Helical minibinder edits against a Photobacterium imelysin family protein

The chemical problem at this site is to cover a long, largely nonpolar stretch of helices while also accommodating the charged and polar side chains set among them. The target is an imelysin family protein from Photobacterium, possibly just one domain of it, and the binder has 75 residues in two helices joined by a loop. All structures and binding effects described here come from prediction, not measurement.

Target sequence: MGRSQTSLANLKASIESLQALYLANGAGLDTLLRDQGHQATAQRIQQRFTLLLADWPTSSSMVSLLNTKQGYRELINIFNGLEYI

Starting binder: MSEALLRAVEELARRLLREIEEFKAEVREFTRRYRESFPDIAEPVAEVERLVIEKLDALEEDVREIERIFREAAA

The two are predicted to dock like this:
């Protein structure tokens, strides 16, 4: 069967866990940076997480990066399991 | 004071870097299985992997910058 337990959604959740570690409910590196006056660095890191989550291989942004609509569609179907085969 | 803060920052940064490296390995294993299972799309799959790893490398660079910032402030 072509069913994989690791999906794009599961990998995305791992990225969210990395972000949660960086934030640590206000006790993490984000707060330490801001407390020491390095808000621009903290904002850049937050932006990287935001863009990584928004650009995670799902729909339209990956189509442009792969340069082929057919390859992109097959990739998305495989990474998301059997939903769109 | 500054030494204690630096140690806390270094511990948090090292933990985050370790978790990022573990995630990179998970991504590589995930895409490797799909490239092997579906060779007709191996190139698109490899390109997705490269782009994700590139973004994670940039994130790691920023985390290492945190260590440098606090290390310089403690000097």
């Amino acid at each position: 069967m072509g069913r994989s337990q690791t999906s794009l959604a599961n990998l995305k959740a791992s990225i969210e866990s990395l972000q949660a570690l960086y934030l640590a409910n206000g006790a993490g590196l984000d707060t330490l940076l801001r407390d020491q006056g390095h808000q621009a660095t903290a904002q850049r890191i937050q932006q990287r997480f935001t863009l990584l989550l928004a650009d995670w291989p799902t729909s339209s942004s990956m189509v442009s990066l792969l340069n082929t609509k057919q390859g992109y569609r097959e990739l998305i179907n495989i990474f998301n399991g059997l939903e769109y085969i | 004071m500054s030494e204690a803060l630096l140690r806390a920052v270094e511990e948090l940064a090292r933990r985050l870097l370790r978790e990022i490296e573990e995630f990179k390995a998970e991504v590589r294993e995930f895409t490797r299985r799909y490239r092997e299972s579906f060779p007709d799309i191996a190139e698109p799959v490899a390109e997705v992997e490269r782009l994700v790893i590139e973004k994670l490398d940039a994130l790691e660079e920023d985390v290492r910058e945190i260590e440098r910032i606090f290390r310089e402030a403690a000097a």

In the starting model, the binder's first helix lies along target Leu11, Leu18 and Leu21, and its second runs from target Phe79 past Arg48 and Arg44 to Leu33. Every edit is to the binder, and each mutant is compared with the parent, meaning the best design up to that point.

The thing to know about Leu5 to Ala with Leu59 to Val is that the pair is predicted to weaken the interaction with the target. Leu5, near the start of the first helix, only grazes target Leu32 and Gln36, and alanine makes no lasting contact. In the second helix, valine still meets target Arg48 and Phe49, as Leu59 does. Both edits remove nonpolar surface, which may be the cost, but their shares cannot be separated.

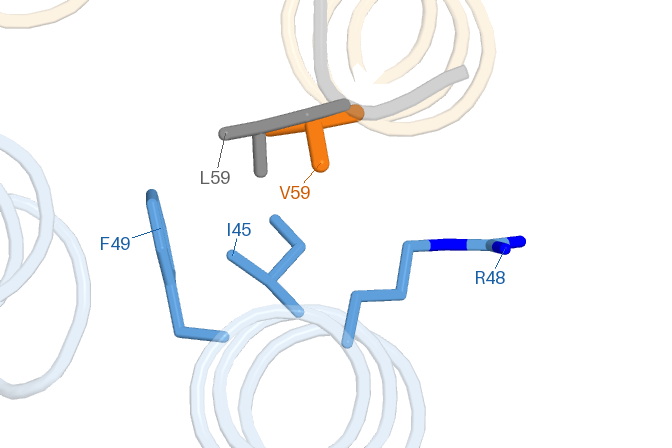
Leu59 to Val beside target Ile45, Arg48 and Phe49, with the old side chain in gray, the new one in orange and target residues in blue. The close-ups each come from a single predicted structure, whose polar contacts are dashed; the text goes by what most predictions agree on, which may be fewer bonds.

If Phe23 to Met is made, binding is predicted to be poorer. From the middle of the first helix, either side chain reaches target Leu11, Ser14, Ile15 and Leu18. Since the partners are unchanged, a plausible reading is that a broad, rigid ring fills this patch better than a slender, flexible chain.

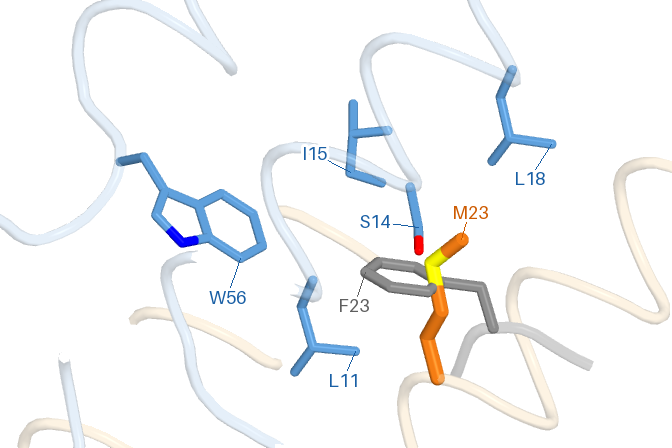
Phe23 to Met with target Leu11, Ser14, Ile15, Leu18 and Trp56.

Consider Val52 to Ala with Asp62 to Ser, which greatly worsens predicted binding. In the parent's second helix, Val52 rests against target Trp56, and Asp62 forms salt bridges with target Arg44 and Arg48. The mutant cannot be placed reliably on the target, so its contacts are unknown. Giving up a nonpolar contact and a charge pairing together may be too much.

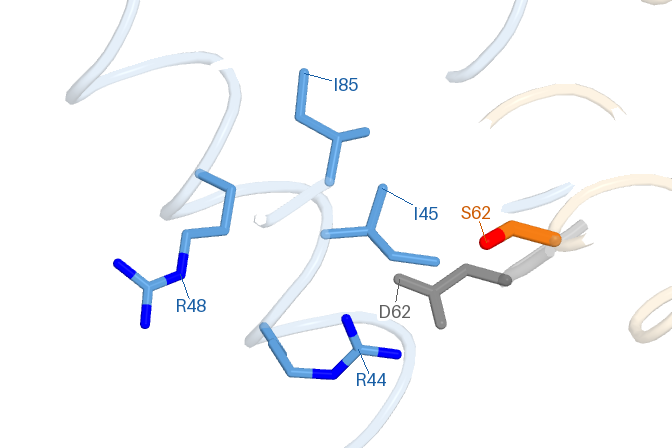
Asp62 to Ser near target Arg44, Ile45 and Arg48.

Against the parent, Ile66 to Ala is predicted to make a better binder. Ile66, late in the second helix, touches target Leu29, Leu33 and Ile45, whereas alanine keeps only Leu33. However, binder Leu5 now settles against target Leu32, and binder Val9 against target Leu29 and Leu32. The smaller side chain may let this end of the helix pair sit closer. This mutant becomes the parent.

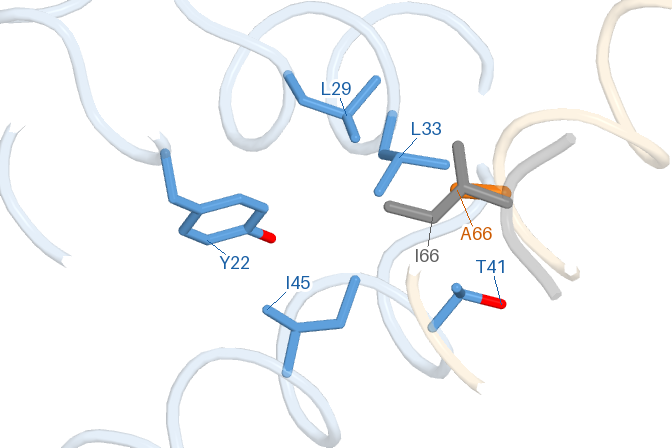
Ile66 to Ala among target Tyr22, Leu29, Leu33, Thr41 and Ile45.

The predicted binding call for Leu59 to Lys is a large loss. Leu59 lies against target Phe49 and Arg48, and with lysine there is no dependable model of the complex. The likely trouble is a positive charge placed in a nonpolar contact, right beside a positively charged arginine.

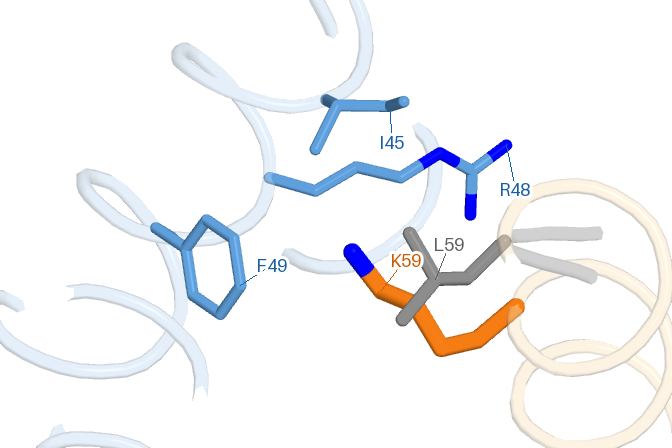
Leu59 to Lys by target Ile45, Arg48 and Phe49.

In mutant Val45 to Leu, predicted binding is roughly preserved. Val45, early in the second helix, only brushes target Leu66, and leucine finds no consistent partner. There seems to be little here to lose, and the extra carbon adds nothing. The parent keeps valine.

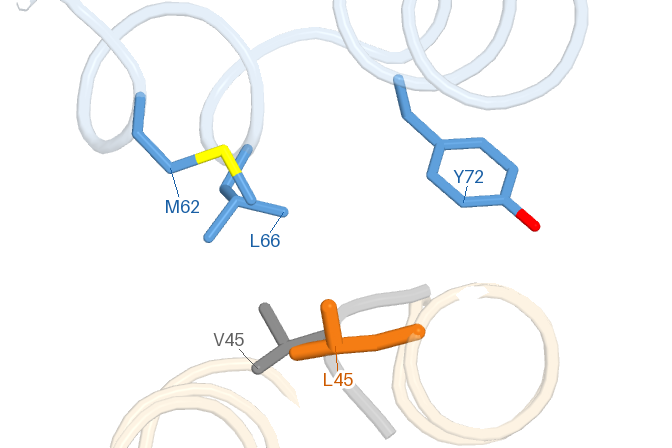
Val45 to Leu near target Met62, Leu66 and Tyr72.

The thing to know about Val52 to Ile is that it leaves the modelled interaction about where it was. Both residues sit against target Trp56 and Phe79. These aromatic neighbours appear to accept either branched, nonpolar side chain, and the edit is not carried forward.

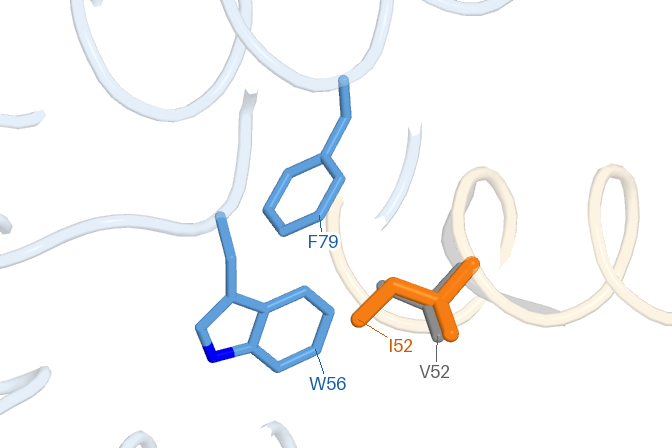
Val52 to Ile against target Trp56 and Phe79.

If Ile41 to Gln and Pro44 to Lys are made together, binding is expected to be much poorer. Ile41, in the loop, leans on target Leu66, while glutamine only skims Leu66 and Asn67. Lysine keeps the contact that Pro44 makes with target Tyr72 at the start of the second helix. Elsewhere, binder Glu54 comes close to the like charge of target Glu83, and binder Glu26 leaves target Leu11. A more polar loop, the loss of proline's rigidity, or both could be responsible.

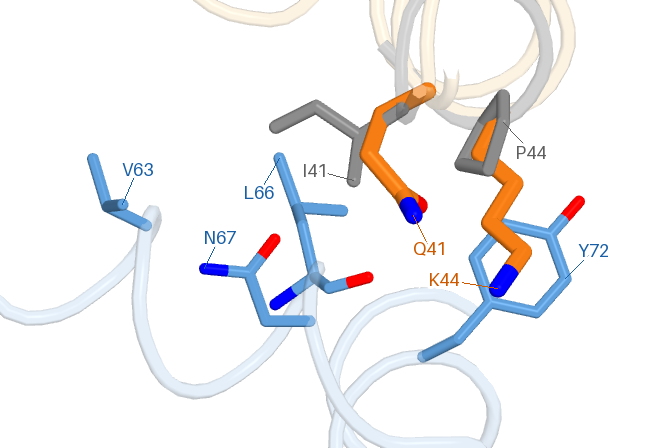
Ile41 to Gln and Pro44 to Lys with target Val63, Leu66, Asn67 and Tyr72.

Consider Asp62 to Ser on its own, which worsens predicted binding. Aspartate lies against target Arg44, Ile45 and Arg48 and pairs its charge with both arginines. Serine offers only a hydrogen bond to Arg48. A neutral hydroxyl is probably a poor substitute for a carboxylate here, even though binder Tyr34 gains a hydrogen bond to the backbone of target Met62.

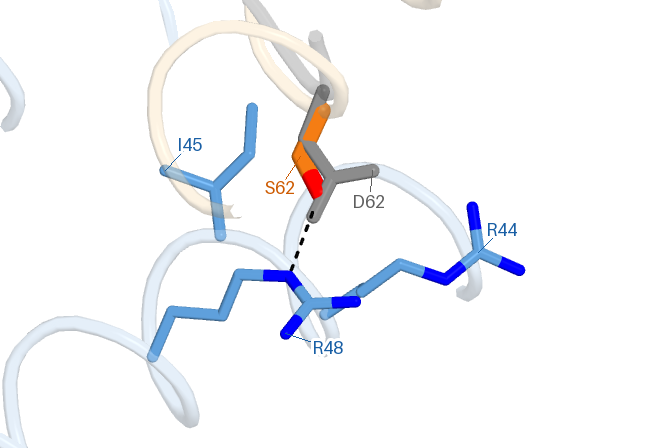
Asp62 to Ser facing target Arg44, Ile45 and Arg48.

Against the parent, Leu16 to Asn with Ala66 to Val is predicted to make a far poorer binder. Leu16, in the first helix, meets target Leu21 and Tyr22, and asparagine holds only Leu21. Valine touches target Leu33 as alanine does, but binder Val9 loses the contacts with target Leu29 and Leu32 that arrived with Ala66. This fits the idea that bulk at position 66 props the helices away, although a polar amide on a nonpolar patch could be just as costly.

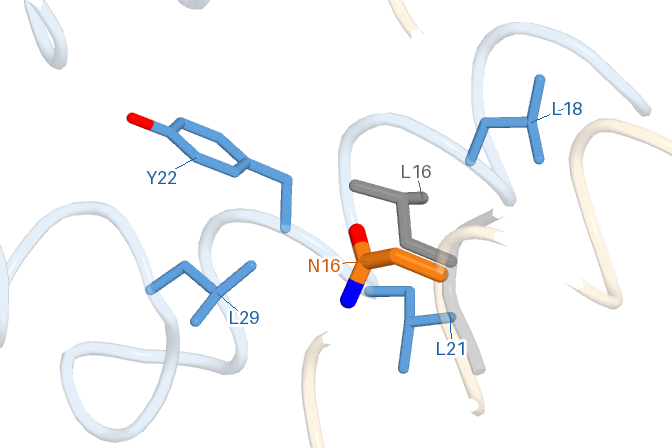
Leu16 to Asn among target Leu18, Leu21, Tyr22 and Leu29.

The predicted binding call for Lys55 to Ser is a loss. Lys55, midway along the second helix, has only glancing contact with target Leu52 and Phe79, and serine has equally light contact with target Leu82. These contacts explain little. Binder Glu54 does end up near target Glu83, so the lysine may help to offset the local negative charge.

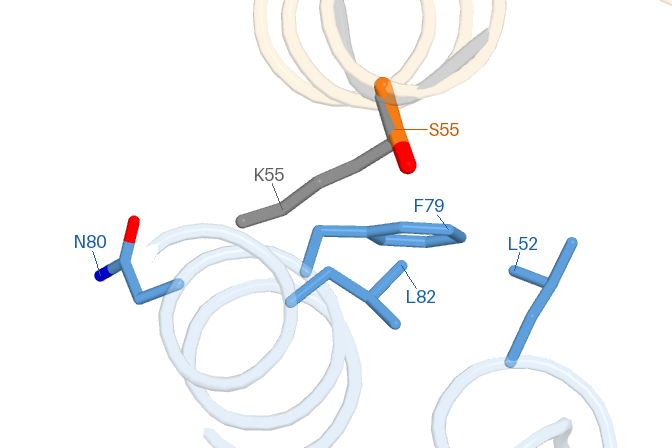
Lys55 to Ser near target Leu52, Phe79, Asn80 and Leu82.

In mutant Phe38 to Tyr with Asp62 to Phe, predicted binding is sharply diminished. In the loop, tyrosine retains the contact of Phe38 with target Val63. Phenylalanine at position 62 lies against target Arg44 and Ile45 but cannot form salt bridges. The missing charge is the likelier cause, given the result for serine there, though the loop edit may contribute.

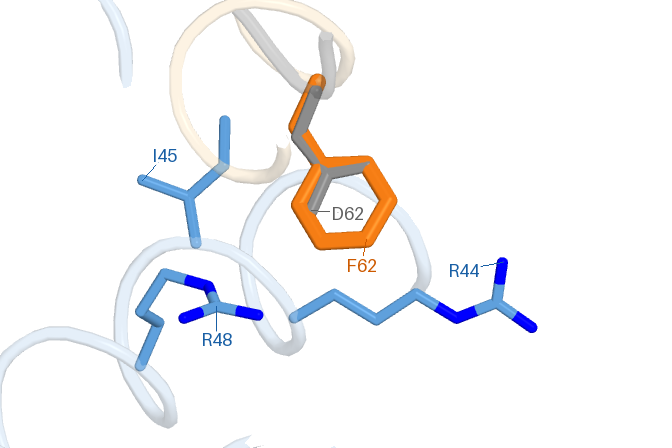
Asp62 to Phe beside target Arg44, Ile45 and Arg48.

The thing to know about Pro44 to Lys with Asp62 to Ser is that the combination greatly weakens the modelled interaction. Lysine again stays against target Tyr72, while serine touches only target Ile45 and neither arginine. The drop is larger than for Asp62 to Ser alone on the same parent, so replacing the proline seems to add a cost, perhaps by loosening the turn into the second helix.

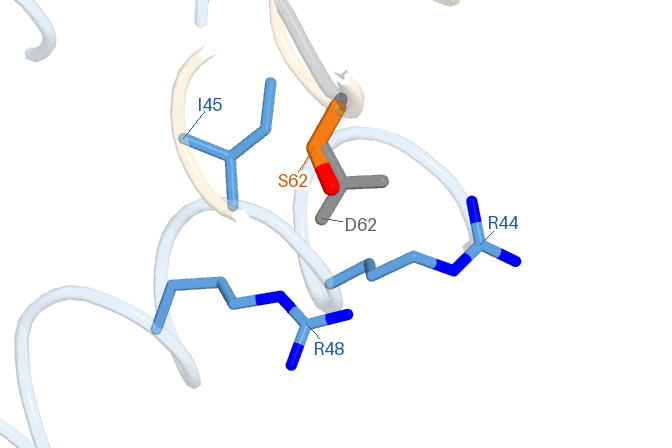
Asp62 to Ser with target Arg44, Ile45 and Arg48.

If Ile41 to Gln and Glu47 to Arg are made together, binding is predicted to be much poorer. Glutamine gives up the isoleucine's hold on target Leu66 and merely grazes target Tyr72. Glu47, in the second helix, rests on target Ile76, whereas arginine makes only faint contact with Ile76 and Asn80. Both mutants with Gln41 fare badly, which suggests that the loop needs a nonpolar residue there, but neither tests that edit alone.

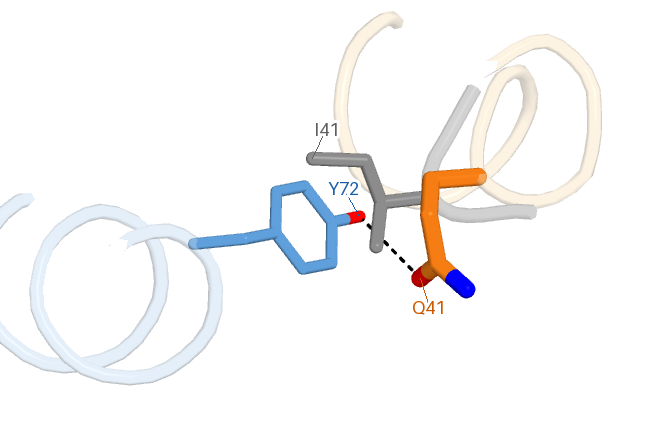
Ile41 to Gln near target Tyr72, with the old binder laid onto the new pose.

Consider Ile20 to Asp with Leu59 to Ile, which worsens predicted binding by a wide margin. In the parent, Ile20 of the first helix covers target Leu18, and Leu59 meets target Arg48 and Phe49. The mutant yields no trustworthy arrangement with the target. Burying a carboxylate against leucine is the more obvious problem, yet isoleucine branches closer to the backbone than leucine and may also fit poorly.

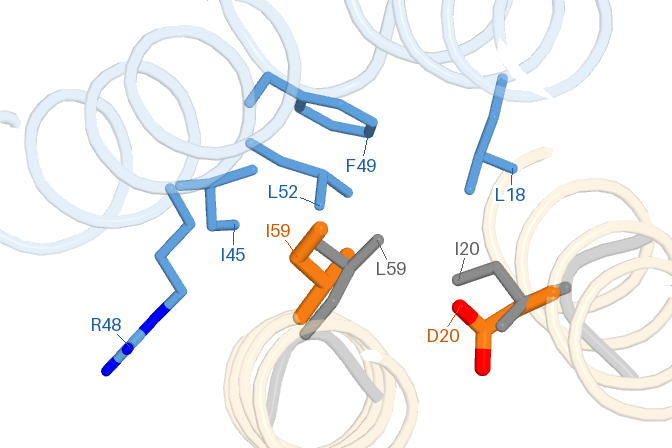
Leu59 to Ile and Ile20 to Asp with target Leu18, Ile45, Arg48, Phe49 and Leu52.

Against the parent, Leu51 to Phe is predicted to make a poorer binder. Leu51, in the second helix, sits against target Phe79. The new ring does not take over that contact and only brushes target Asp55, while binder Phe30 loses target Leu8. Phenylalanine is presumably the wrong size or shape for the space that leucine occupies.

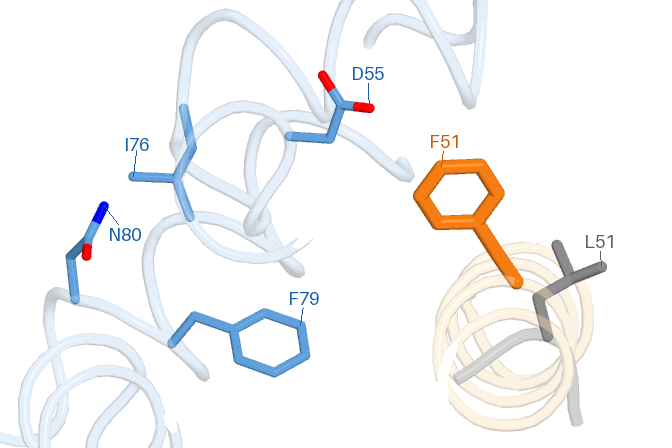
Leu51 to Phe near target Asp55, Ile76, Phe79 and Asn80.

The predicted binding call for Val9 to Ala with Phe30 to Tyr is a gain. Both sit in the first helix. Alanine keeps target Leu32 but lets go of Leu29, which binder Ala13 now reaches. Tyrosine retains the ring's contacts with target Ser7, Leu8, Leu11 and Met62 and adds Thr6. Binder Met1 also picks up target Leu32, and binder Val45 picks up target Met62. Closer seating near position 9, a longer reach at position 30, or both may account for the result. This mutant becomes the parent, with both edits carried forward.

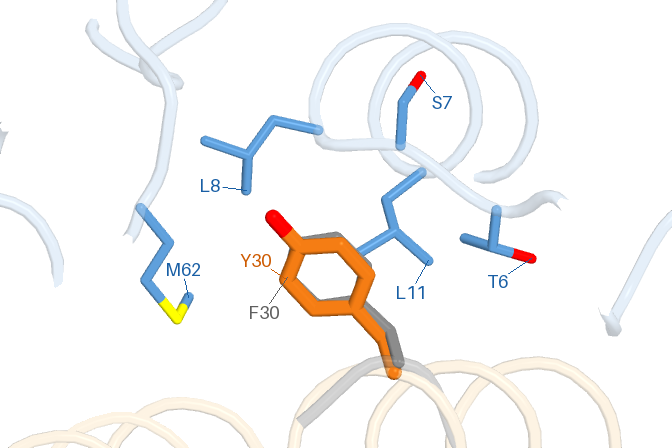
Phe30 to Tyr among target Thr6, Ser7, Leu8, Leu11 and Met62.

In mutant Ala73 to Leu, predicted binding is essentially preserved. Near the end of the second helix, leucine turns a light touch on target Gln36 into a fuller contact. Covering a polar side chain at the rim of the site probably earns little, and the parent keeps alanine.

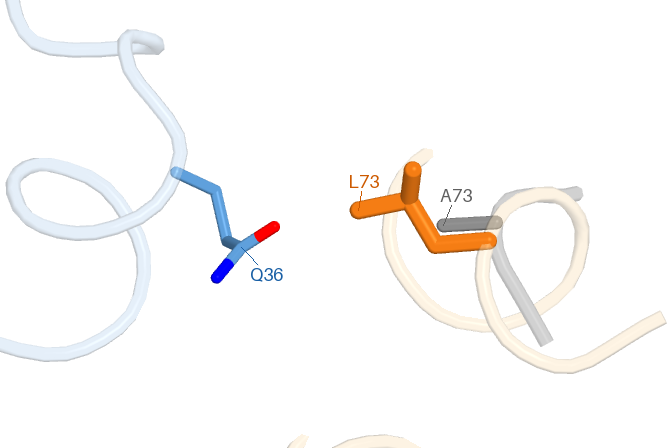
Ala73 to Leu beside target Gln36.

The thing to know about Leu6 to Tyr with Ala73 to Leu is that the pair leaves the modelled interaction about the same. Leu6, early in the first helix, scarcely reaches target Gln36, whereas tyrosine lies against it and forms a hydrogen bond. Leu73 meets it too. Meanwhile, binder Met1 and Ala9 lose target Leu32, and binder Ile69 loses target Leu33, so the changes may cancel. Neither edit is kept.

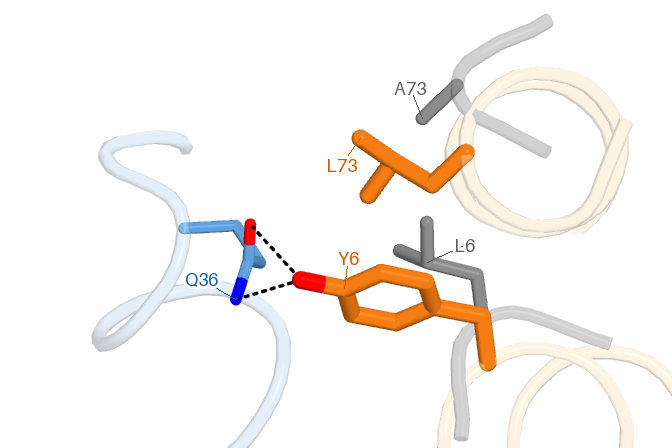
Leu6 to Tyr and Ala73 to Leu around target Gln36.

The best design overall carries Val9 to Ala, Phe30 to Tyr and Ile66 to Ala. It is predicted to bind far better than the starting binder, and its interface is modelled with confidence.

Final binder: MSEALLRAAEELARRLLREIEEFKAEVREYTRRYRESFPDIAEPVAEVERLVIEKLDALEEDVREAERIFREAAA

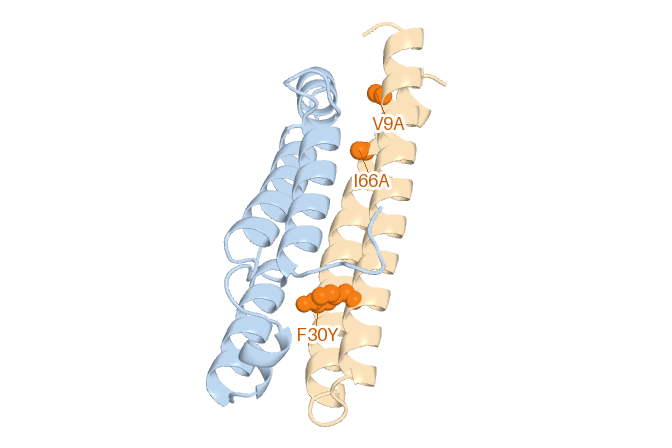
The whole final complex, with the target in pale blue, the binder in pale orange and the side chains that differ from the start as orange spheres.

The predictions favor a binder with well-fitted nonpolar side chains along both helices and a negative charge at position 62, facing target Arg44 and Arg48. Single edits support that aspartate, an aromatic ring at binder position 23 for the patch from target Leu11 to Leu18, leucine at 51 for target Phe79, lysine over serine at 55, and leucine over lysine at 59 for target Phe49. They also favor alanine over isoleucine at 66, opposite target Leu33. Paired edits suggest, less firmly, keeping binder Leu16, Ile20 and Ile41 nonpolar, retaining Pro44, and combining Ala9 with Tyr30.

Conservative swaps at binder positions 45 and 52 appear neutral, as does extra contact with target Gln36. The predictions argue against putting charged or polar groups on the target's nonpolar patches, removing the charge at position 62, and adding bulk at positions 51 or 66.